Student: The target is a DUF1653 domain-containing protein from bacteria, and the binder to improve is an antibody Fv, a VH paired with a VL. These are the starting sequences.

Target: MAYMHKNSKGESYYLHGRMVTLRGGLKLKIFYFARKPKGKDEIEAIPDGYKVVENKRTGLPMLKKAK

Starting binder: VH: QVQLQQSGPGLVKPSQTLSLTCTVAGGSISSEDSPLSWIRQPAGKGLEWIGRIADDGITNYNPSLKSRVTISVDTSKNQFSLRLSSVTAEDTAVYYCARDKYDSKYGVRYLLVWGKGTTVTVSS VL: AIRMTQSPSSLSASVGDRVTITCQASQDAGSSLNWYQQKPGKAPKLLIYVASNPQTGVPSRFSGSGFGTDFTFTISSLQPEDIATYYCQQRYQGRITFGQGTKLEIK

The predicted pose of the binder on its target:
């Protein structure tokens, strides 16, 4: 089950991750929240070293490295 | 189909580091993209989840053990490893590795494939 | 801290009996509650996932139900090979927590 964050507006968001290839061939893991779980990209827990932050205007959550 | 083969020493002295490995047989770590957990069970007692690692190296640890635990993965060797530092007699247990299965019908994960366990005794 | 409390901690029953084990979670699990069987000297084996879904190959006498914090595991007609310890298990925000176990013996 994907990690669920309920934002300040009461909306549920589900944590995901996927590998993307940058220009020049560098591969990078990105994390994102979506309104619905999307299969194998789902991440069940906040990765160690990260925290959830929320856009104040939209309520959209995102991961940020904790110091 | 896929099996987990556990190995590691059965006797560890107090204050030392316990090291165990879990090798994936009948498949590869990267082909399933599924996390592996370590779980332990003292004799006659219940199961305690230690932590988990995904094949990309992302970890989550039980907070009660986090300061002493390192879980790692080596995809080239098809191996997961557990290190538990500064052991005491309270760390004597059977240690299991177990791998998640992703169920696409329900969008959930559950521990399906288990190793046979390694008995570790912490004794002087 | 998440706690899973099973009842009873142990029981004895006769072949053919209906056996009921309960699990109470300190944290709302929704339906994310699994049941495992552990026979003596063996690793745990998944029987029921997502509260009520039997794993492939699990005999029909094993069933589960519940939602939220209260869950039930039932063996409709106990068989001799069902001697084991049974564990409920929750996944919550990626943490895995097991109940203390229920030891089942045959009279």
């Amino acid at each position: 089950m994907a990690y669920m964050h309920k934002n300040s507006k009461g909306e549920s968001y589900y944590l995901h991750g996927r590998m993307v290839t940058l220009r020049g061939g560098l591969k990078l893991k990105i994390f994102y929240f979506a309104r619905k779980p999307k299969g194998k990209d789902e991440i069940e827990a906040i990765p160690d070293g990260y925290k959830v932050v929320e856009n104040k205007r939209t309520g959209l959550p995102m991961l940020k490295k904790a110091k | 189909q896929v099996q987990l083969q556990q190995s590691g020493p059965g006797l560890v002295k107090p204050s030392q580091t316990l090291s165990l490995t879990c090798t994936v047989a009948g498949g590869s770590i990267s082909s399933e993209d599924s996390p592996l957990s370590w779980i332990r069970q003292p004799a006659g007692k219940g199961l305690e989840w230690i932590g988990r690692i995904a094949d990309d190296g992302i970890t989550n640890y039980n907070p009660s053990l986090k300061s002493r635990v390192t879980i790692s993965v080596d995809t080239s060797k098809n191996q997961f490893s557990l290190r538990l530092s500064s052991v005491t007699a309270e760390d004597t247990a059977v240690y299991y590795c177990a791998r998640d299965k992703y169920d696409s019908k329900y969008g959930v994960r559950y521990l399906l494939v288990w190793g046979k366990g390694t008995t570790v005794t912490v004794s002087s | 801290a998440i706690r899973m409390t099973q009842s009873p901690s142990s029981l004895s029953a006769s072949v053919g009996d209906r056996v009921t084990i309960t699990c109470q979670a300190s944290q709302d699990a929704g339906s994310s509650l699994n049941w495992y069987q552990q026979k003596p000297g063996k690793a745990p084996k998944l029987l029921i996932y997502v509260a009520s879904n039997p794993q492939t190959g699990v005999p029909s006498r094993f069933s589960g139900s519940g939602f939220g914090t209260d869950f039930t595991f039932t063996i409709s007609s106990l068989q001799p090979e069902d001697i084991a310890t049974y564990y409920c298990q929750q996944r919550y925000q990626g943490r895995i927590t097991f109940g203390q176990g229920t030891k089942l013996e045959i009279k």

What does the target offer an antibody, and at which site?

Tutor: The target is a small domain, and the sequence shown may be only part of the protein. The site combines a strand surface, with Gly17, Arg18, Met19, Lys29 and Phe31, and loops made up of Met1 and much of the stretch from Pro37 to Asp48. It is chemically mixed: Arg18, Lys29 and Lys40 are positive, Glu42, Glu44 and Asp48 are negative, and Met19, Phe31, Ile43 and Pro47 are greasy. Everything we discuss, structures and outcomes alike, is a structural model's prediction, plausible but not tested in the laboratory. I write H: and L: for the binder's heavy and light chains, numbered straight along each chain; residues without a prefix belong to the target. Each variant starts from the parent, the best design so far, and replaces it only if it is predicted to bind better.

Student: Take H:p.Tyr61Trp/H:p.Arg109Glu first, one mutation in heavy-chain CDR2 and one in CDR3. What happens?

Tutor: Predicted binding is weaker, so the parent stays. The model can't place either residue reliably against the target, before or after, so no contacts explain the result. One possible reason is charge: H:p.Arg109Glu swaps a positive side chain for a negative one, and the site has acidic residues. The two mutations come together, so neither can be blamed alone.

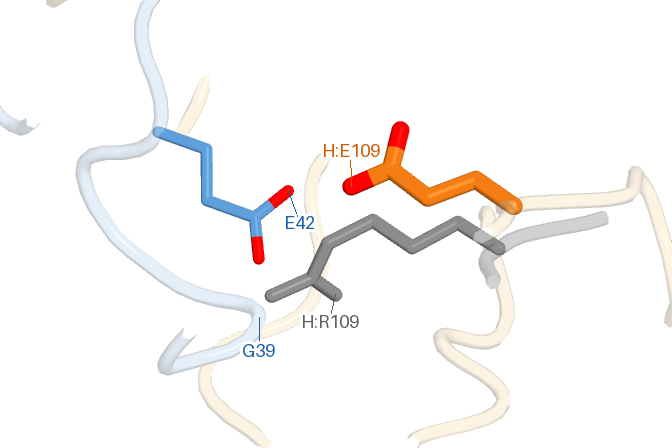
H:p.Arg109Glu with target residues Gly39 and Glu42, the old binder laid onto the new pose; the old side chain is gray, the new one orange and the target's residues blue. Dashes in these pictures mark polar contacts in a single prediction; the discussion ignores those that don't recur across predictions.

Student: What about H:p.Val108Leu/L:p.Gly94Asp, which pairs heavy-chain CDR3 with light-chain CDR3?

Tutor: This variant is also predicted to bind more weakly, and the parent is kept. Again neither position has a dependable modelled contact, so the cause stays open. Both mutations add bulk, most notably at L:94, where glycine has no side chain at all; crowding is a possible reason, but the pair doesn't separate the two effects.

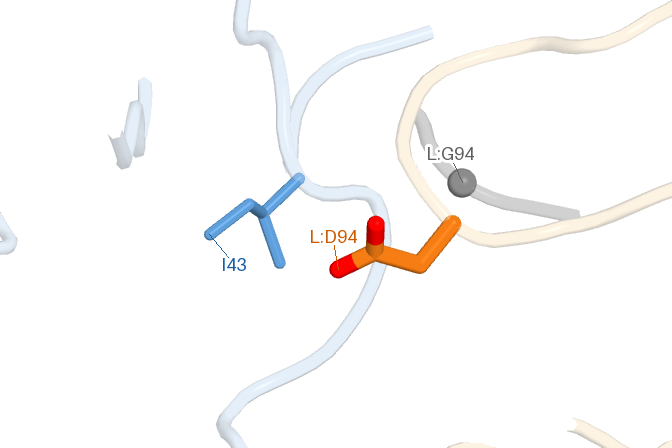
L:p.Gly94Asp with target residue Ile43, the old binder laid onto the new pose.

Student: Now a single mutation in heavy-chain CDR2, H:p.Asp56Ile. How does it fare?

Tutor: Predicted binding is stronger, and H:Ile56 is carried forward. The old aspartate has no reliably modelled position. The new isoleucine lies against Arg18 and Met19, while its backbone hydrogen-bonds to Lys29. A likely reason is that a greasy side chain suits Met19 better than a charged one does.

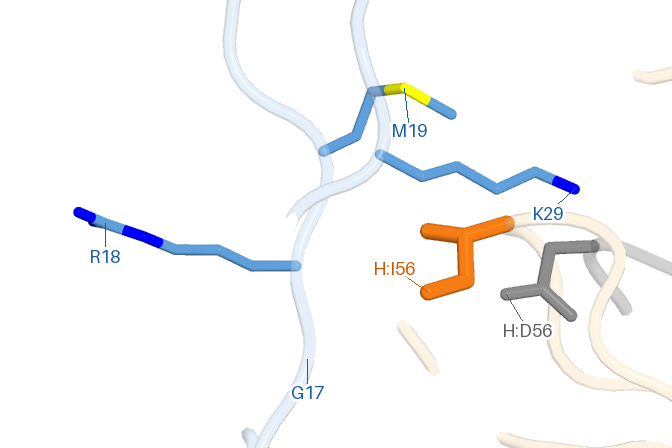
H:p.Asp56Ile with target residues Gly17, Arg18, Met19 and Lys29.

Student: With H:Ile56 in the parent, what does H:p.Arg109Gln/L:p.Arg91Thr do?

Tutor: It makes predicted binding weaker, so both arginines stay. In the parent, the H:Arg109 side chain hydrogen-bonds to the backbone of Lys40, and L:Arg91 forms a salt bridge with Glu44. In the variant neither replacement is placed with confidence. Both mutations remove a positive charge, and threonine cannot form that salt bridge, which probably matters beside an acidic residue. How the loss divides between the two is unknown.

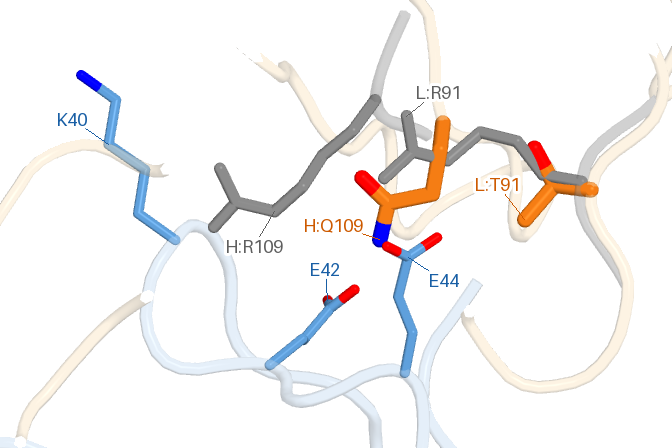
H:p.Arg109Gln/L:p.Arg91Thr with target residues Lys40, Glu42 and Glu44, the variant laid onto the earlier design's pose.

Student: The next variant adds two arginines, H:p.Ala54Arg in CDR2 and H:p.Gly107Arg in CDR3. What is the result?

Tutor: Predicted binding is much stronger, and both arginines join the parent. H:Ala54 had no lasting contact, and H:Arg54 makes only light ones, with Gly17, Lys40, Glu42 and Ile43. H:Gly107 grazed Met1 and Glu42; H:Arg107 now lies against Pro37 and shares a backbone-to-backbone hydrogen bond with Met1. Nearby, H:Arg52 settles against Glu44. Longer side chains probably help by covering more of the target, but the pair doesn't show which arginine contributes more.

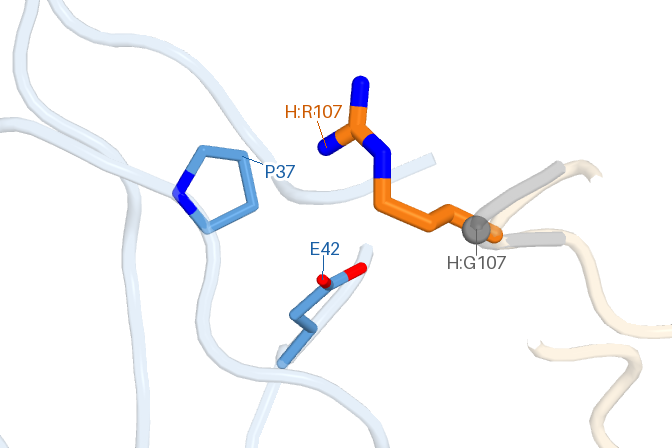
H:p.Gly107Arg with target residues Pro37 and Glu42.

Student: Back to light-chain CDR3, this time with L:p.Gly94Tyr alone. Does the parent change?

Tutor: No, because predicted binding is much weaker. L:Gly94 makes slight contact with Glu44 and Ala45, whereas the tyrosine rests firmly on Ala45. H:Arg107 even gains a salt bridge with Glu42, and H:Asp100 no longer sits near the like-charged Glu44. Against that, H:Tyr61 loses its backbone hydrogen bond to Asp48. These changes don't account for so large a drop; the ring may simply be too bulky here.

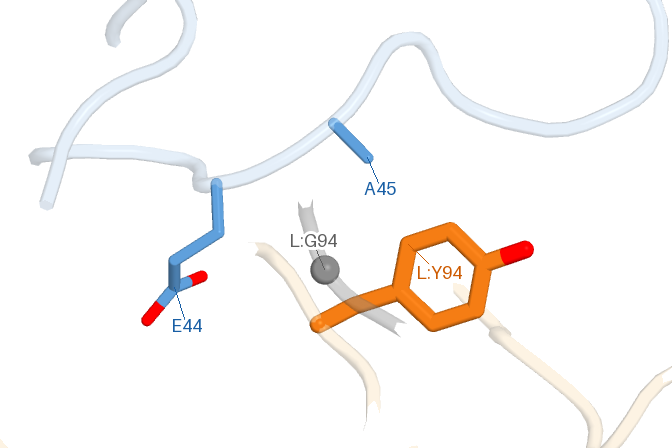
L:p.Gly94Tyr with target residues Glu44 and Ala45.

Student: And H:p.Gly57Asn/H:p.Asn60Ser, both in heavy-chain CDR2?

Tutor: Weaker predicted binding, so neither is kept. Position 57 touches Lys29 only lightly with either residue. At position 60, the asparagine side chain hydrogen-bonds to the backbone of Ile46, and the serine holds no steady contact, perhaps because it is shorter. Also gone are H:Arg52's packing against Glu44 and the backbone hydrogen bonds from H:Thr59 and H:Tyr61 to Asp48. The mutations are not tested apart.

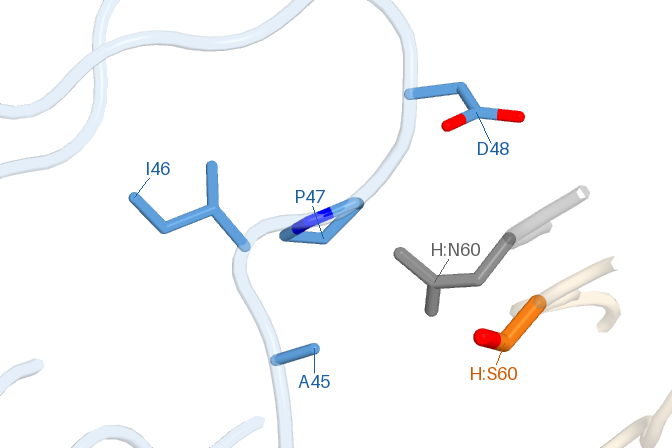
H:p.Asn60Ser with target residues Ala45, Ile46, Pro47 and Asp48.

Student: What if position 60 gets a large residue instead, H:p.Asn60Tyr?

Tutor: That too is predicted to bind more weakly than the parent, which stands. The tyrosine side chain hydrogen-bonds to the backbone of Ala45 instead of Ile46, and it packs on Ala45. L:Arg91 also gains packing against Glu44. In exchange, the backbone hydrogen bonds from H:Ile56 to Lys29 and from H:Thr59 to Asp48 disappear. The larger side chain may disturb its neighbors in the loop.

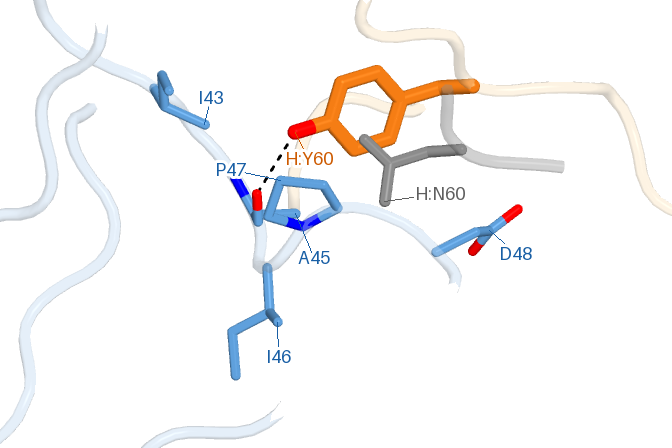
H:p.Asn60Tyr with target residues Ile43, Ala45, Ile46, Pro47 and Asp48.

Student: H:p.Arg52His/H:p.Ile56Asp puts the original aspartate back at 56. What does that do?

Tutor: Predicted binding is weaker, and the parent is unchanged. H:Arg52 packs on Glu44 and forms a salt bridge with it; H:His52 only grazes it. H:Ile56 gives up its packing on Met19 and its backbone hydrogen bond to Lys29, while H:Asp56 gains a salt bridge with Lys29. L:Gln93 also finds Tyr3, but H:Arg54 now sits near the like-charged Lys29, and contacts from H:Ile58, H:Thr59 and H:Asn60 are lost. The new salt bridge apparently doesn't make up for all this, though the two mutations' shares can't be separated.

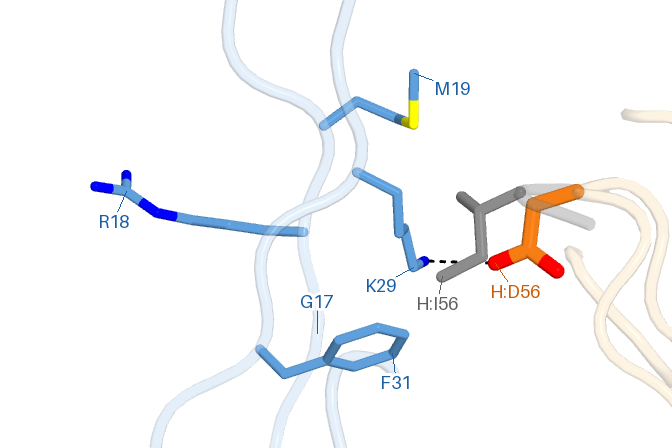
H:p.Ile56Asp with target residues Gly17, Arg18, Met19, Lys29 and Phe31.

Student: How does H:p.Val108Ile/L:p.Gly94Tyr compare?

Tutor: It is predicted to bind much more weakly, so the parent remains. H:Val108 brushes Met1, and the isoleucine loses even that. L:Tyr94 again packs on Ala45, and H:Arg107 again gains its salt bridge with Glu42, but H:Arg52's packing on Glu44 goes, as do the hydrogen bonds of H:Thr59 and H:Asn60. L:p.Gly94Tyr alone already causes a large loss, so this result says little about H:p.Val108Ile.

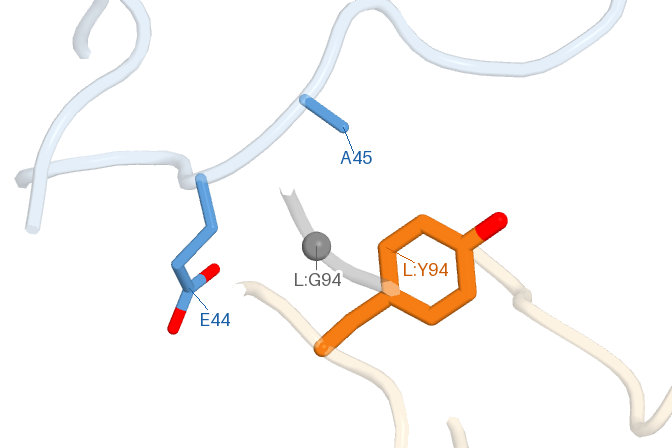
L:p.Gly94Tyr with target residues Glu44 and Ala45.

Student: Next are two neighbors in heavy-chain CDR2, H:p.Ile58Val/H:p.Thr59Arg. What is their effect?

Tutor: Predicted binding is weaker; both original residues stay. H:Ile58 packs on Phe31, Ile43 and Pro47, and the smaller valine no longer reaches Ile43. H:Arg59 preserves the backbone-to-backbone hydrogen bond with Asp48. H:Arg107 gains a salt bridge with Glu42, yet H:Arg52 loses both its contacts with Glu44, and H:Tyr61 its backbone bond to Asp48. Valine's smaller greasy surface is a plausible part of the cause, but not an isolated one.

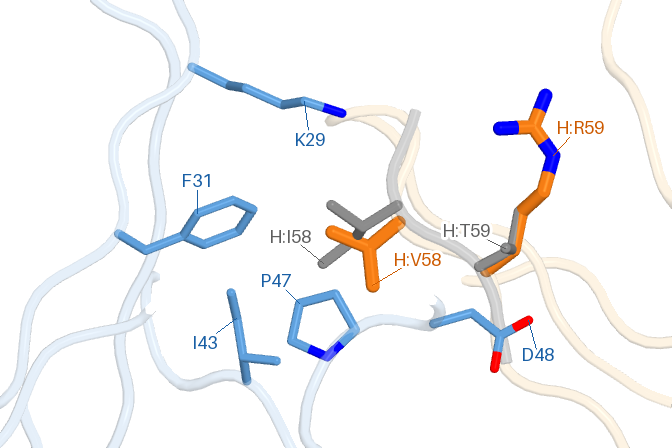
H:p.Ile58Val/H:p.Thr59Arg with target residues Lys29, Phe31, Ile43, Pro47 and Asp48.

Student: H:p.Arg52Lys keeps the positive charge. Is that enough?

Tutor: Apparently not: predicted binding is weaker, and H:Arg52 stays in the parent. The lysine keeps the salt bridge with Glu44 but loses the packing against it, and H:Arg107 loses its backbone hydrogen bond with Met1. Since the charge is unchanged, arginine's broader end group probably matters as well.

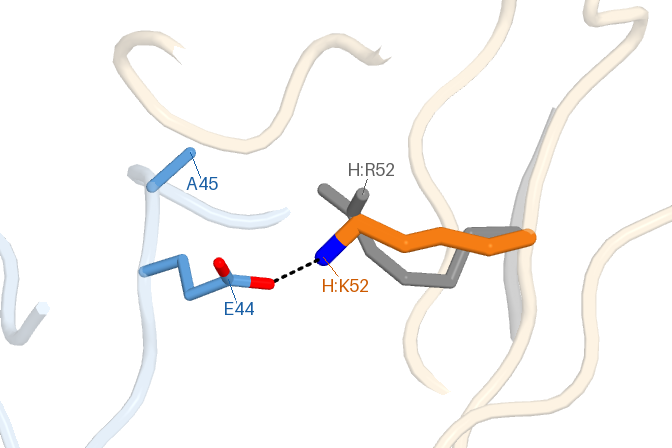
H:p.Arg52Lys with target residues Glu44 and Ala45.

Student: And L:p.Gly94Asn, a polar residue of moderate size?

Tutor: Predicted binding is much weaker, so the glycine stays. Its light contacts with Glu44 and Ala45 give way to an asparagine the model cannot place reliably. The contacts can't say why, but a lack of room for a side chain would fit this result and the other variants at L:94.

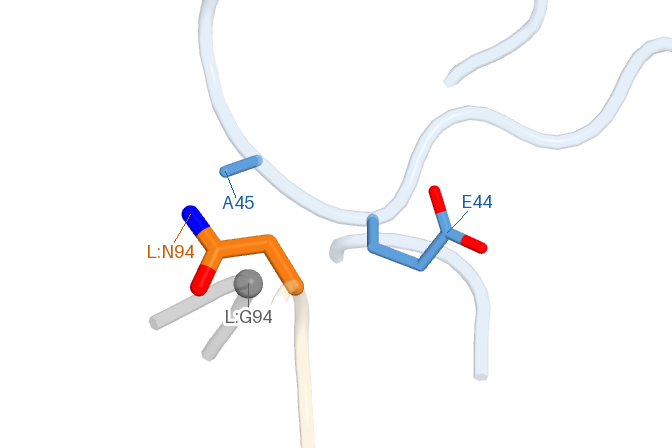
L:p.Gly94Asn with target residues Glu44 and Ala45.

Student: What does exchanging one aromatic for another, H:p.Tyr102Trp in heavy-chain CDR3, change?

Tutor: Almost nothing: predicted binding is about the same, and the parent keeps its tyrosine. Either ring packs on Gly39 and Lys40, which probably explains the similar result. H:Arg107 gains a salt bridge with Glu42, without any clear benefit overall.

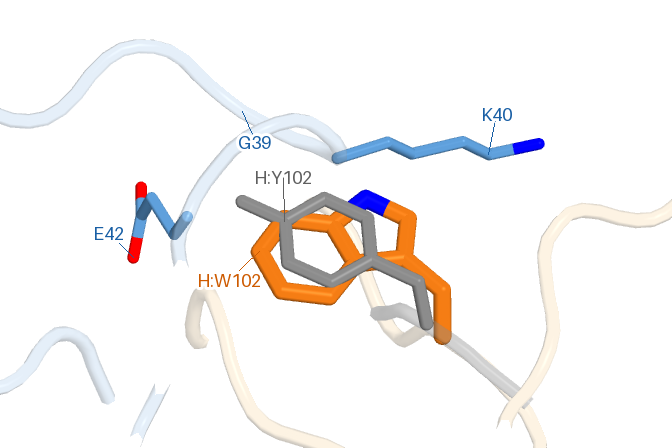
H:p.Tyr102Trp with target residues Gly39, Lys40 and Glu42.

Student: Consider H:p.Asp33Tyr/H:p.Gly57Glu, in heavy-chain CDR1 and CDR2. What is predicted?

Tutor: Stronger predicted binding, and both mutations enter the parent. Position 33 packs on Lys40 before and after, though tyrosine offers a larger surface, which may help. H:Gly57 only grazed Lys29; the backbone of H:Glu57 hydrogen-bonds to it, while H:Ile56 loses its own such bond. H:Tyr102 also gains a hydrogen bond to Glu42. The credit belongs to the pair.

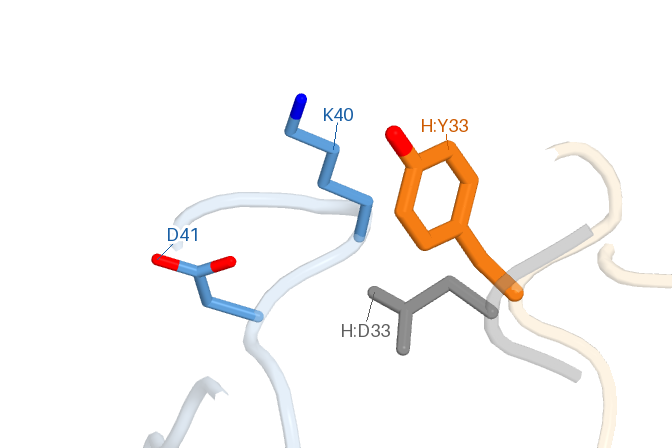
H:p.Asp33Tyr with target residues Lys40 and Asp41.

Student: In this new parent, how does H:p.Asn60Tyr behave?

Tutor: Its predicted binding is much weaker, so H:Asn60 remains. As before, the side chain's hydrogen bond moves from the backbone of Ile46 to that of Ala45, and the ring packs on Ala45. H:Lys66 gains a salt bridge with Asp48, and H:Asp100 is no longer close to the like-charged Glu44. Those look favorable, so the contacts don't explain the size of the loss.

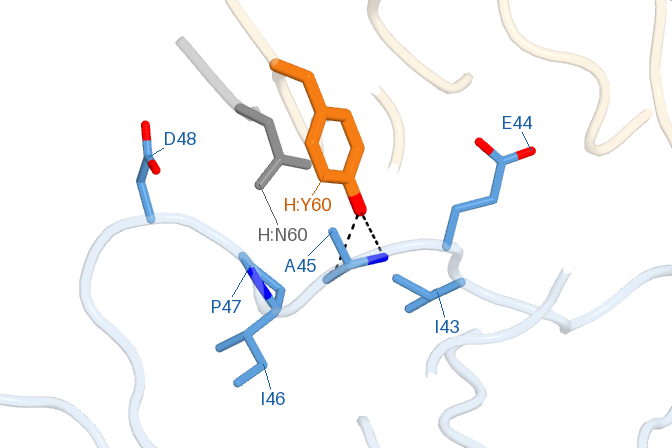
H:p.Asn60Tyr with target residues Ile43, Glu44, Ala45, Ile46, Pro47 and Asp48.

Student: So which design ends up best?

Tutor: The parent from that comparison, which carries H:p.Asp33Tyr/H:p.Ala54Arg/H:p.Asp56Ile/H:p.Gly57Glu/H:p.Gly107Arg. Its predicted binding is much stronger than the starting design's, and the model is moderately confident of its interface.

Final binder: VH: QVQLQQSGPGLVKPSQTLSLTCTVAGGSISSEYSPLSWIRQPAGKGLEWIGRIRDIEITNYNPSLKSRVTISVDTSKNQFSLRLSSVTAEDTAVYYCARDKYDSKYRVRYLLVWGKGTTVTVSS VL: AIRMTQSPSSLSASVGDRVTITCQASQDAGSSLNWYQQKPGKAPKLLIYVASNPQTGVPSRFSGSGFGTDFTFTISSLQPEDIATYYCQQRYQGRITFGQGTKLEIK

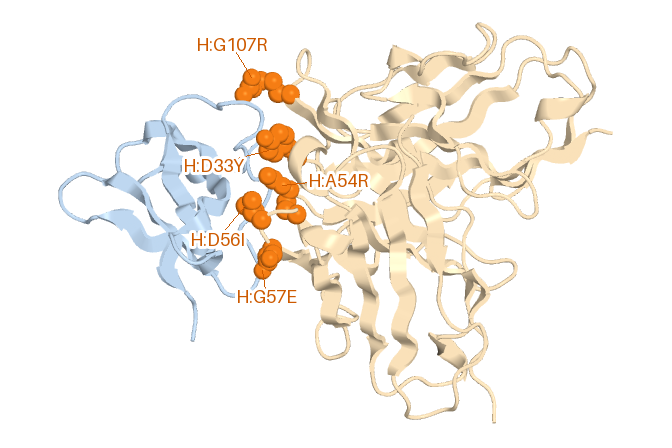
The whole final complex, target pale blue and binder pale orange, with the side chains that differ from the start as orange spheres.

Student: What, then, does this target want from a binder?

Tutor: The predictions favor a heavy-chain CDR2 that carries much of the interface. They favor a greasy residue at H:56 for Arg18 and Met19, and probably a full-sized isoleucine at H:58 for Phe31, Ile43 and Pro47. At H:52 they favor arginine, which both packs on Glu44 and pairs with its charge; lysine does less well. H:Asn60 suits the backbone of Ile46, and tyrosine there is unfavorable in both parents tried.

In heavy-chain CDR3, an aromatic at H:102 suits Gly39 and Lys40, with tyrosine and tryptophan about equal. H:Arg107 reaches Met1, Pro37 and Glu42, although its benefit is known only together with H:Arg54. H:Tyr33 and H:Glu57 likewise earn their place as a pair. Positive charge at H:109 and L:91 seems worth keeping, since L:Arg91 pairs with Glu44, but neither was tested alone.

What to avoid is clearest at L:94: tyrosine and asparagine each cost a great deal alone, and aspartate was in a losing pair, so glycine is favored. A new contact isn't enough by itself, either, since several weaker variants gain a salt bridge while losing contacts elsewhere. One blemish remains in the best design: H:Asp100 sits close to the like-charged Glu44, and no variant changes it directly.